Designing a minibinder against a bacterial DUF2202 domain-containing protein

The target, a DUF2202 domain-containing protein or one domain of it: MTLEEALSAALDDEYRARATYRAVLSAFGDVRPFVNIVESEERHIQALRRLCERYGVRVPADPWPARVSAPDSLEAACRAAVEAERENGVLYEKLMDAAGDRADVEETFRRLLTASQENHLPAFERALARERGRTAVGERERGGRRQQRRHRGGRPGVTG

The starting binder, 64 residues long: QAGGYTPEEQDEIIAAAERAASPEQRRLVRHLRRARREGDPEWFADVFREFLLDIQLDEAERER

In silico complex, binder last:
Amino acid sequence: MTLEEALSAALDDEYRARATYRAVLSAFGDVRPFVNIVESEERHIQALRRLCERYGVRVPADPWPARVSAPDSLEAACRAAVEAERENGVLYEKLMDAAGDRADVEETFRRLLTASQENHLPAFERALARERGRTAVGERERGGRRQQRRHRGGRPGVTG
Amino acid sequence: QAGGYTPEEQDEIIAAAERAASPEQRRLVRHLRRARREGDPEWFADVFREFLLDIQLDEAERER
């Protein structure tokens, strides 16, 4: 794999993450941790673009805003983010050899891998857990069992 | 405290981050202030960790 191919693949993955997280923010508002992690993706993109400039590699365009959409729920968004960050880790591990003897490329890839696996992934895993807790509370409230459990309770529209 | 930063520690961290932040990092400082204002120390810690990793990335690039 050439340096150009590796930088292009890294940028494509960071572009995809940025577009995906922006779509979540557009659909659900400035929800954590998407609101802060998207800023990290922007900085990752800029670090990779600086490597492209240094090595005379053309910076690819970002195709992802036209290709992504927000998931149906915030829980689904968190699940997708966890998977995206896991895939990002696998990608950087594969790209590391393409750095060759270029210490700056290797160090950049390593720091981006670290940010993804040690910070973003755990943050999205915690967010997913919080959303599963909210879904459970929301189901109880929509089920109308606030006071006690429902059970008969004359629920509207339901033969009990 | 062990799971997060006290409000006083958060204020000290924000002040230090404001002095250290590059233009690109200013958005993270805004998120630190938001987490402090909303009283969410777990989220504050998450954003601070991002800030620290970003500073490390900048330092490595300057050395090259």

The site is mostly helical and rich in arginine. One side runs from target D30 through N36 and R43 to R54, and the other from target D104 through A115 and N119 to R130. The binder meets it mainly with helices 2 and 3. All structures and binding effects here are computed, and only experiments could confirm them.

1. What does H31Y+L53H do to the starting binder's affinity? Predicted affinity rises greatly. On helix 2, Y31 keeps the histidine's contact with target V35 and N36 but drops its backbone hydrogen bond. On helix 3, H53 stays against target A115, reaches R111 and hydrogen-bonds to H44. Either the larger ring at 31 or the new bond could explain the gain. This variant becomes the current lead.

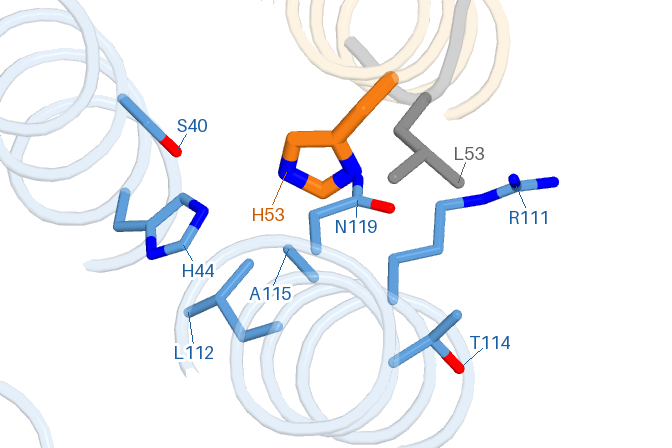
L53H near target H44, R111 and A115, with the old side chain gray, the new one orange and target residues blue. The close-ups each come from a single predicted structure, whose polar contacts are dashed; the discussion ignores those that don't recur across predictions.

2. Does E50D+H53W+D54T+R64N give better affinity than the current lead? No, predicted affinity is about equal, and the lead stays. The shorter D50 trades target N36 and I37 for hydrogen bonds to S40, N119 and H120. W53 loses the bond to target H44 but spreads over T114, A115, E118 and N119. T54 still meets target R43, while N64 gives up a salt bridge to target D104. Gains and losses may cancel.

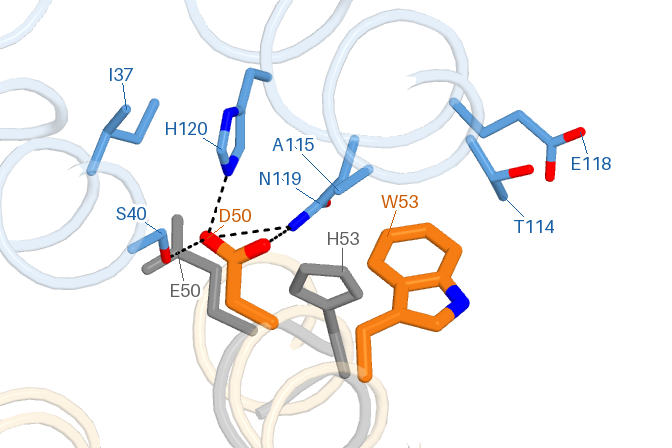
E50D+H53W with target I37, S40, A115, N119 and H120.

3. Gain, loss or no change from E61W+E63R+R64W? A predicted gain. W61 exchanges a salt bridge for broader contact with target R50, L51 and R54. Position 63, previously unengaged, pairs with target E107, though near R111. W64 loses the salt bridge to target D104 but lies against A103, D104 and E107, and no longer puts positive charge beside target R54. Covering this surface with large rings plausibly helps. All three mutations carry forward.

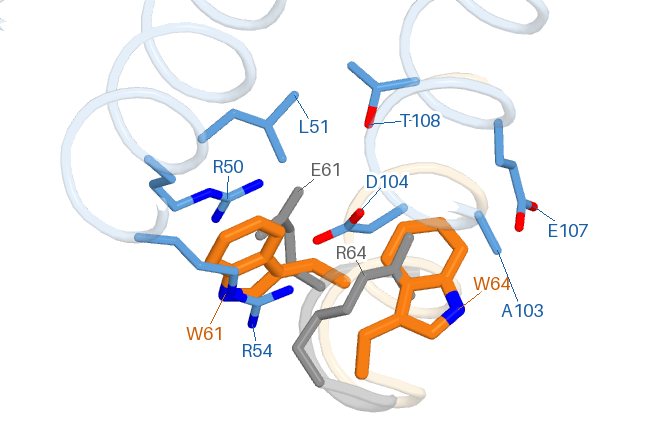
E61W+R64W with target R50, L51, R54, D104 and E107.

4. How would R27S+R49L+H53L+W61E change engagement with the target? It strengthens the modelled engagement. S27 holds target E39 by a hydrogen bond instead of a salt bridge. L49 stays against target N119 and removes a positive charge near R126, which may relieve repulsion. L53 gives up the bond to target H44 and rests on A115 and N119, while E61 trades the ring's contacts for a salt bridge to target R50. This is now the current lead.

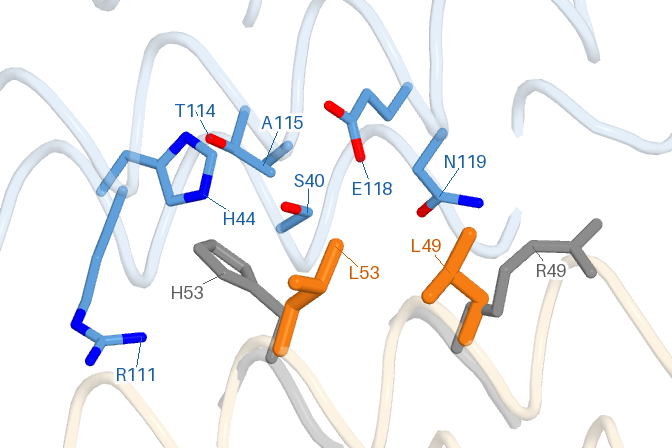
R49L+H53L with target H44, A115 and N119.

5. Would the E42K+E61D variant bind less or more avidly than the current lead? Far less avidly, by prediction. E42 pairs with target R126 and E61 with target R50, but neither replacement keeps a lasting contact, and the binder shifts. Placing lysine opposite an arginine is a likely cause, though it is not tested alone.

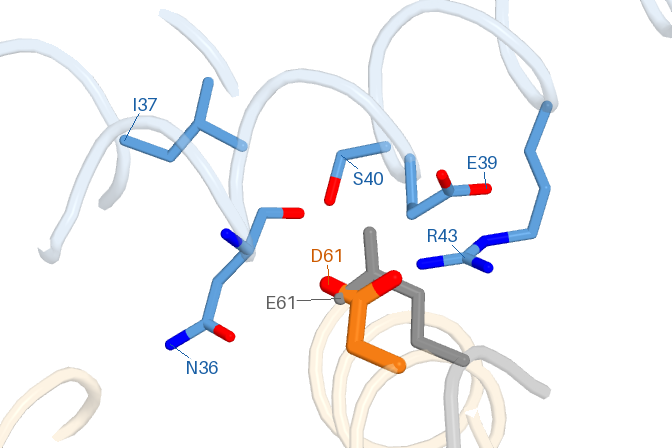
E61D, with the old binder laid onto the new pose and target N36, E39 and R43 drawn.

6. What is the effect of E24D+E50D+D54F+W64R on affinity? Computed affinity falls sharply. Binder E24, E50 and D54 all engage target R43, the latter two through salt bridges. Now D24 only grazes it, D50 turns to target N119 and H120, and F54 offers contact without charge. R64 pairs with target D104 but sits near positive R54. Stripping the acids from around target R43 probably contributes.

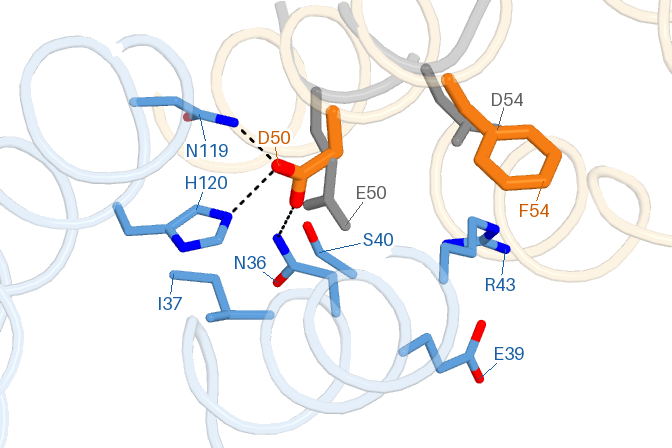
E50D+D54F with target N36, R43, N119 and H120.

7. Does E38D+E50G+L53N improve on the current lead's affinity? No, predicted affinity is much poorer. D38, one carbon shorter, loses the salt bridge to target R32. Glycine at 50 has no side chain to bond with target N36 or R43. Polar N53 only brushes target A115, where leucine covers both A115 and N119. Three parts of the interface thin at once.

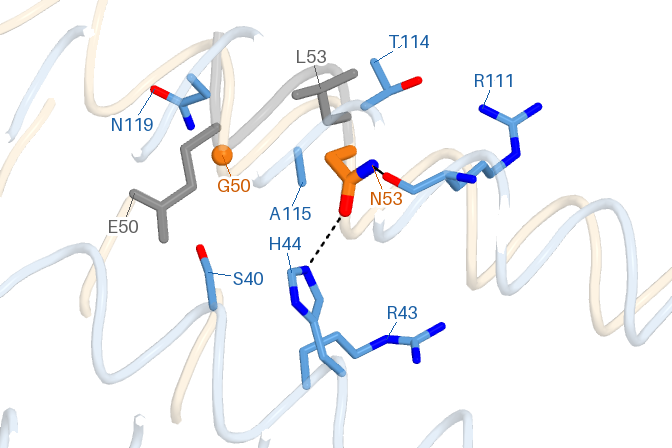
E50G+L53N with target S40, R43, A115 and N119.

8. Is E24K+R34Y+L53I+D54S a gain, a loss or neither? A predicted loss. K24 drops the backbone hydrogen bond with target R43 and brings positive charge near target R50. Y34 loses the bond to the backbone of target D30, I53 keeps target A115 but not N119, and S54 cannot form the salt bridge to target R43. The lost polar contacts may add up.

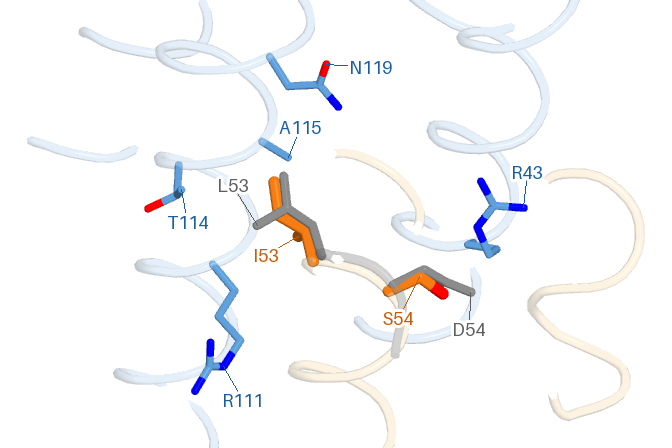
L53I+D54S with target R43, A115 and N119.

9. What happens to engagement with E24F+S27D+Y31N+V47I? It weakens in the prediction. S27 and Y31 both hydrogen-bond to target E39; D27 instead sets an acid beside that acid, although it pairs with target R43. Small N31 loses most of the ring's contact with target V35 and N36, and F24 scarcely reaches target R43. I47 meets target N36 as valine does, so the helix 2 mutations seem the likelier cause.

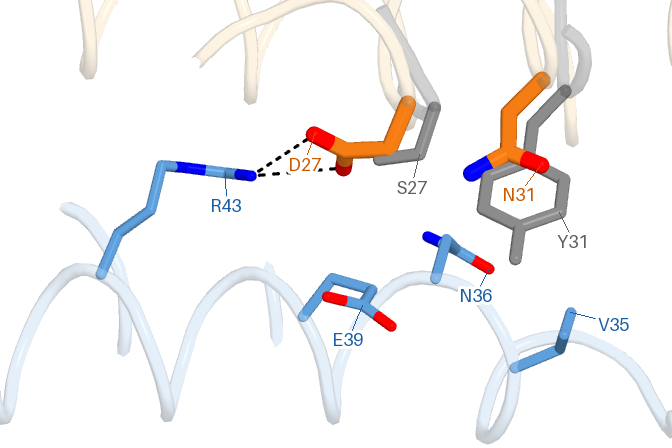
S27D+Y31N with target V35, N36, E39 and R43.

10. Should we expect L49F+A60K to bind less or more avidly? Much less avidly, as computed. F49 extends from target N119 to T114 and E118. K60 gains a salt bridge to target E107 but puts charge beside R111, where alanine simply nestles. Elsewhere, binder V47, L53 and L57 each lose a contact, suggesting that the larger side chains disturb the seating of helix 3.

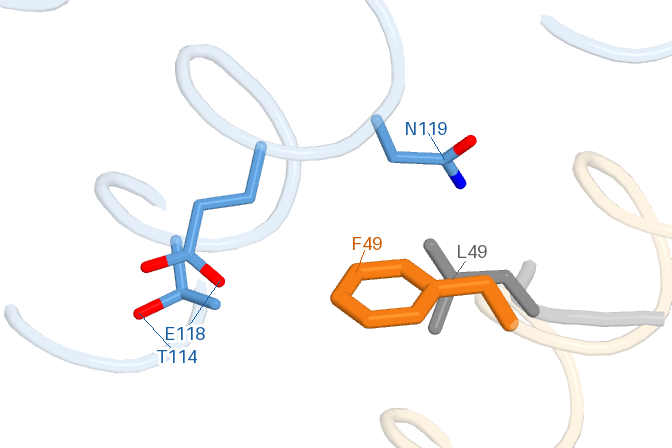
L49F with target T114, E118 and N119.

11. How does D40T+V47E affect affinity? Predicted affinity drops steeply. No reliable bound structure emerges, so we can reason only from the old contacts. D40, in the binder's loop, forms a salt bridge with target R32 that threonine cannot make. V47 lies against target N36, where a longer, charged side chain may fit poorly.

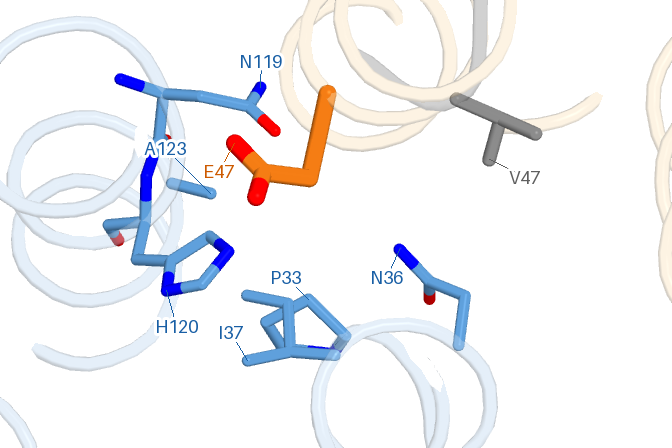
V47E laid onto the earlier design's pose, near target P33, N36 and I37.

12. Does S27W+Y31E+E42D+W64R have better affinity than the current lead? No, its computed affinity is far poorer. W27 touches target N36 and E39 without serine's hydrogen bond, and E31 abandons the tyrosine's patch on target V35 and N36. D42 still touches target R126 but loses the salt bridge. R64 leaves target D104, E107 and T108 for like-charged R54. Losing two aromatic contacts and a charge pair could account for this.

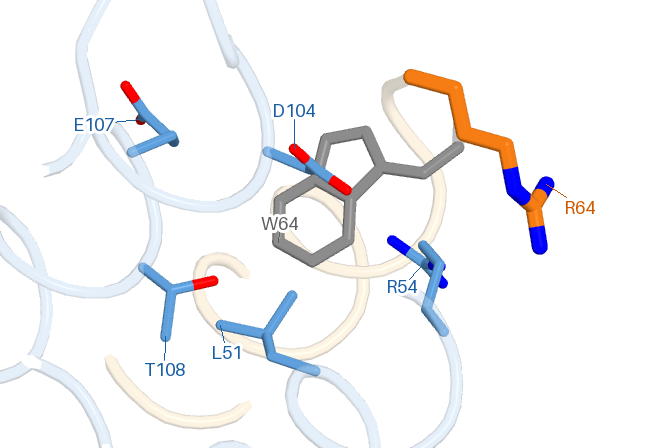
W64R with target R54, D104, E107 and T108.

13. Gain, loss or no change with E42D+W43F+W64R? A large predicted loss. D42 hardly reaches target R126. F43 stays on target R32 and N36 but loses V35 and, lacking tryptophan's ring NH, the hydrogen bond to N36. R64 again exchanges the tryptophan's contacts for a place near target R54. Variant 12 shares two of these mutations, so we cannot single out W43F.

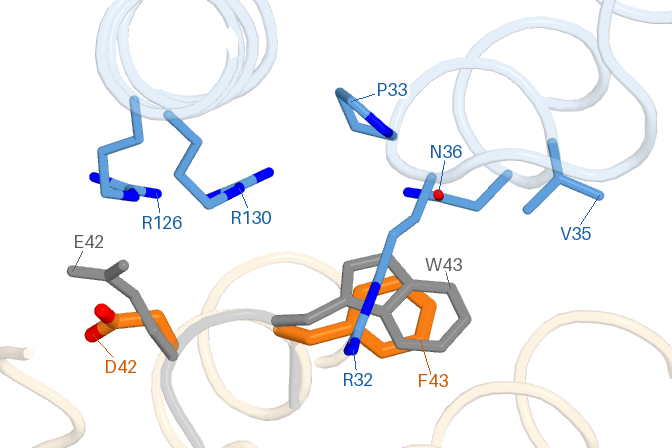
E42D+W43F with target R32, V35, N36 and R126.

14. How would Q1F+R34Y+L57V+R63A alter engagement? Modelled engagement weakens greatly. Position 1 stays off the interface either way. Y34 loses the bond to target D30, and A63 the salt bridge to target E107. L57 lies on target R111 and L112, whereas V57 meets target R50 and binder I55 takes over the L112 contact, which suggests that helix 3 sits differently.

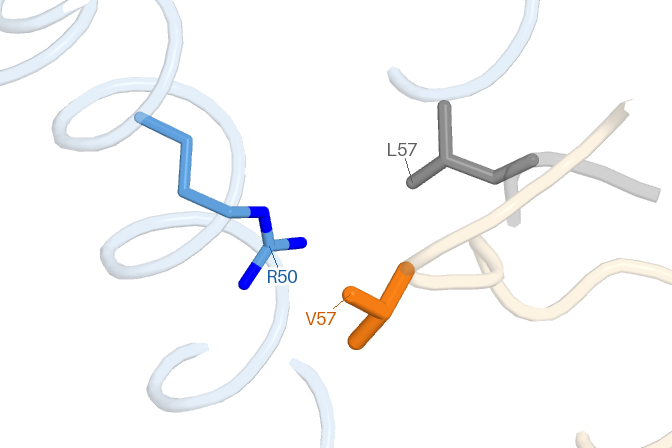
L57V beside target R50, with the old binder laid onto the new pose.

15. Does E38K+D46F+V47W+E61D bind less or more avidly than the current lead? Far less avidly, the prediction says. There is no dependable bound arrangement from which to read new contacts. In the lead, E38, D46 and E61 pair with target R32, R126 and R50 respectively. Reversing one charge and removing another probably hurts, and tryptophan may overfill valine's place against target N36.

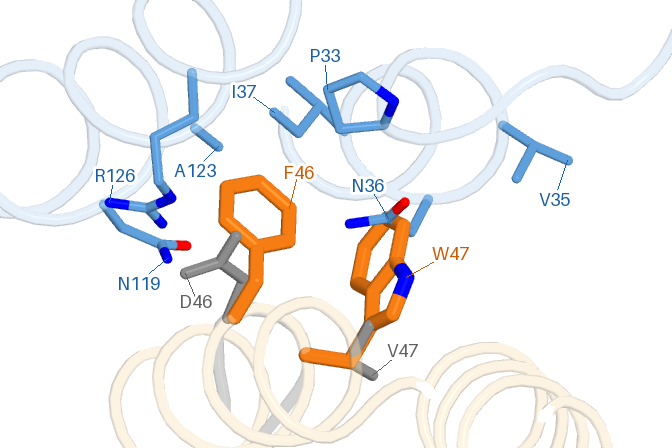
D46F+V47W laid onto the earlier design's pose, near target N36, N119 and R126.

16. What does Y31F+E61D do to affinity? There is no discernible predicted effect, and the lead stays. F31 loses the hydrogen bond to target E39 but still covers V35 and N36, suggesting that the ring matters more than its hydroxyl. D61 keeps the salt bridge to target R50. Its tolerance here points toward E42K as the main problem in variant 5.

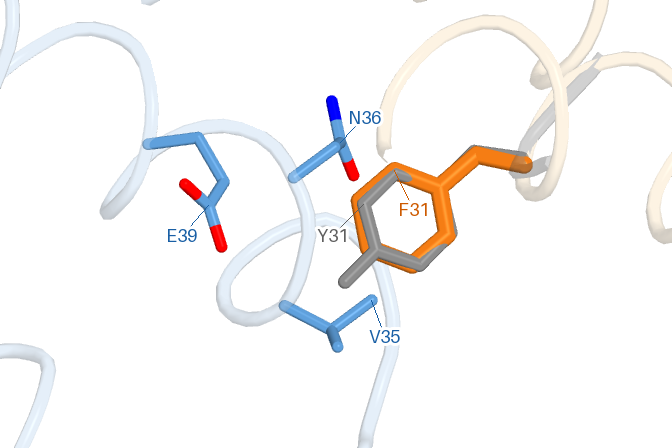
Y31F with target V35, N36 and E39.

17. Does L28F+E42L+L53H give better affinity than the current lead? No, predicted affinity is much poorer. F28 touches target R43 as leucine does, and H53 keeps target A115 while exchanging N119 for T114. Uncharged L42 loses the salt bridge to target R126. Since H53 appears in earlier leads, that lost bridge is the stronger suspect, though it is not isolated.

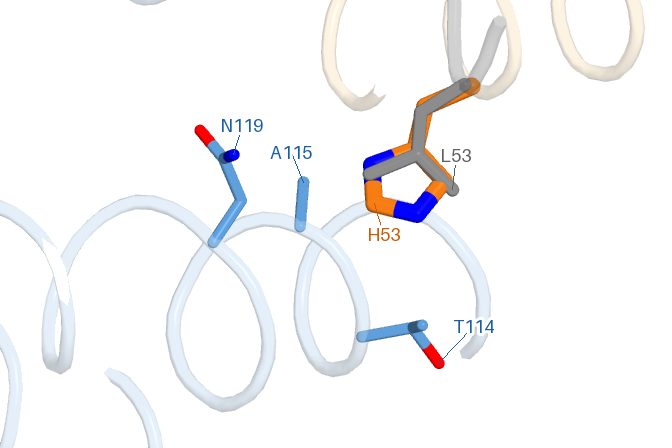
L53H with target T114, A115 and N119.

The best design overall is variant 4, with a confidently modelled interface and far better predicted binding than the start. It carries R27S+H31Y+R49L+E63R+R64W, with positions 53 and 61 back at their original residues.

Its sequence: QAGGYTPEEQDEIIAAAERAASPEQRSLVRYLRRARREGDPEWFADVFLEFLLDIQLDEAERRW

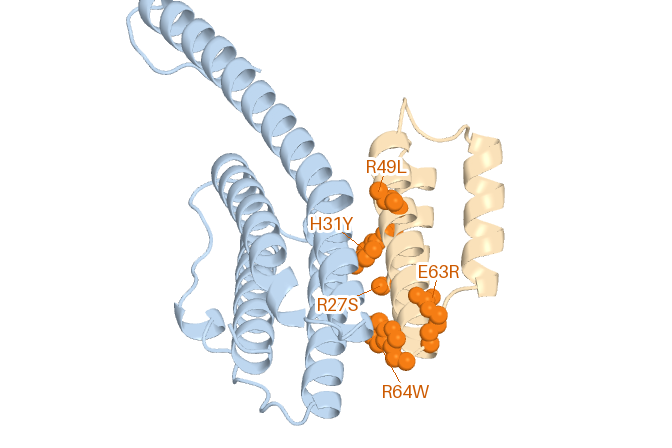
The final complex, with the target pale blue, the binder pale orange and side chains that differ from the start as orange spheres.

So what does this target want from a binder? The predictions favor acids facing its arginines: binder E38 and D40 at target R32, binder E42 and D46 at target R126, binder E50 and D54 at target R43, and binder E61 at target R50. Glutamate's reach seems to matter at 38 and 42, while position 61 is more permissive. They also favor aromatic rings, with binder Y31 or F31 and W43 over target V35 and N36, and binder W64 against target D104, E107 and T108.

Along helix 3, the favored side chains are modest and nonpolar at V47, L49, L53, L57 and A60. Binder S27, R34 and R63 add polar links to target E39, D30 and E107 respectively. Because the mutations come in groups, each preference is an inference. On that footing, the predictions argue against lysine at binder positions 38 and 42, stripping the acids around target R43, extra bulk or charge at binder 47 and 60, and giving up the binder's rings at 31 and 64.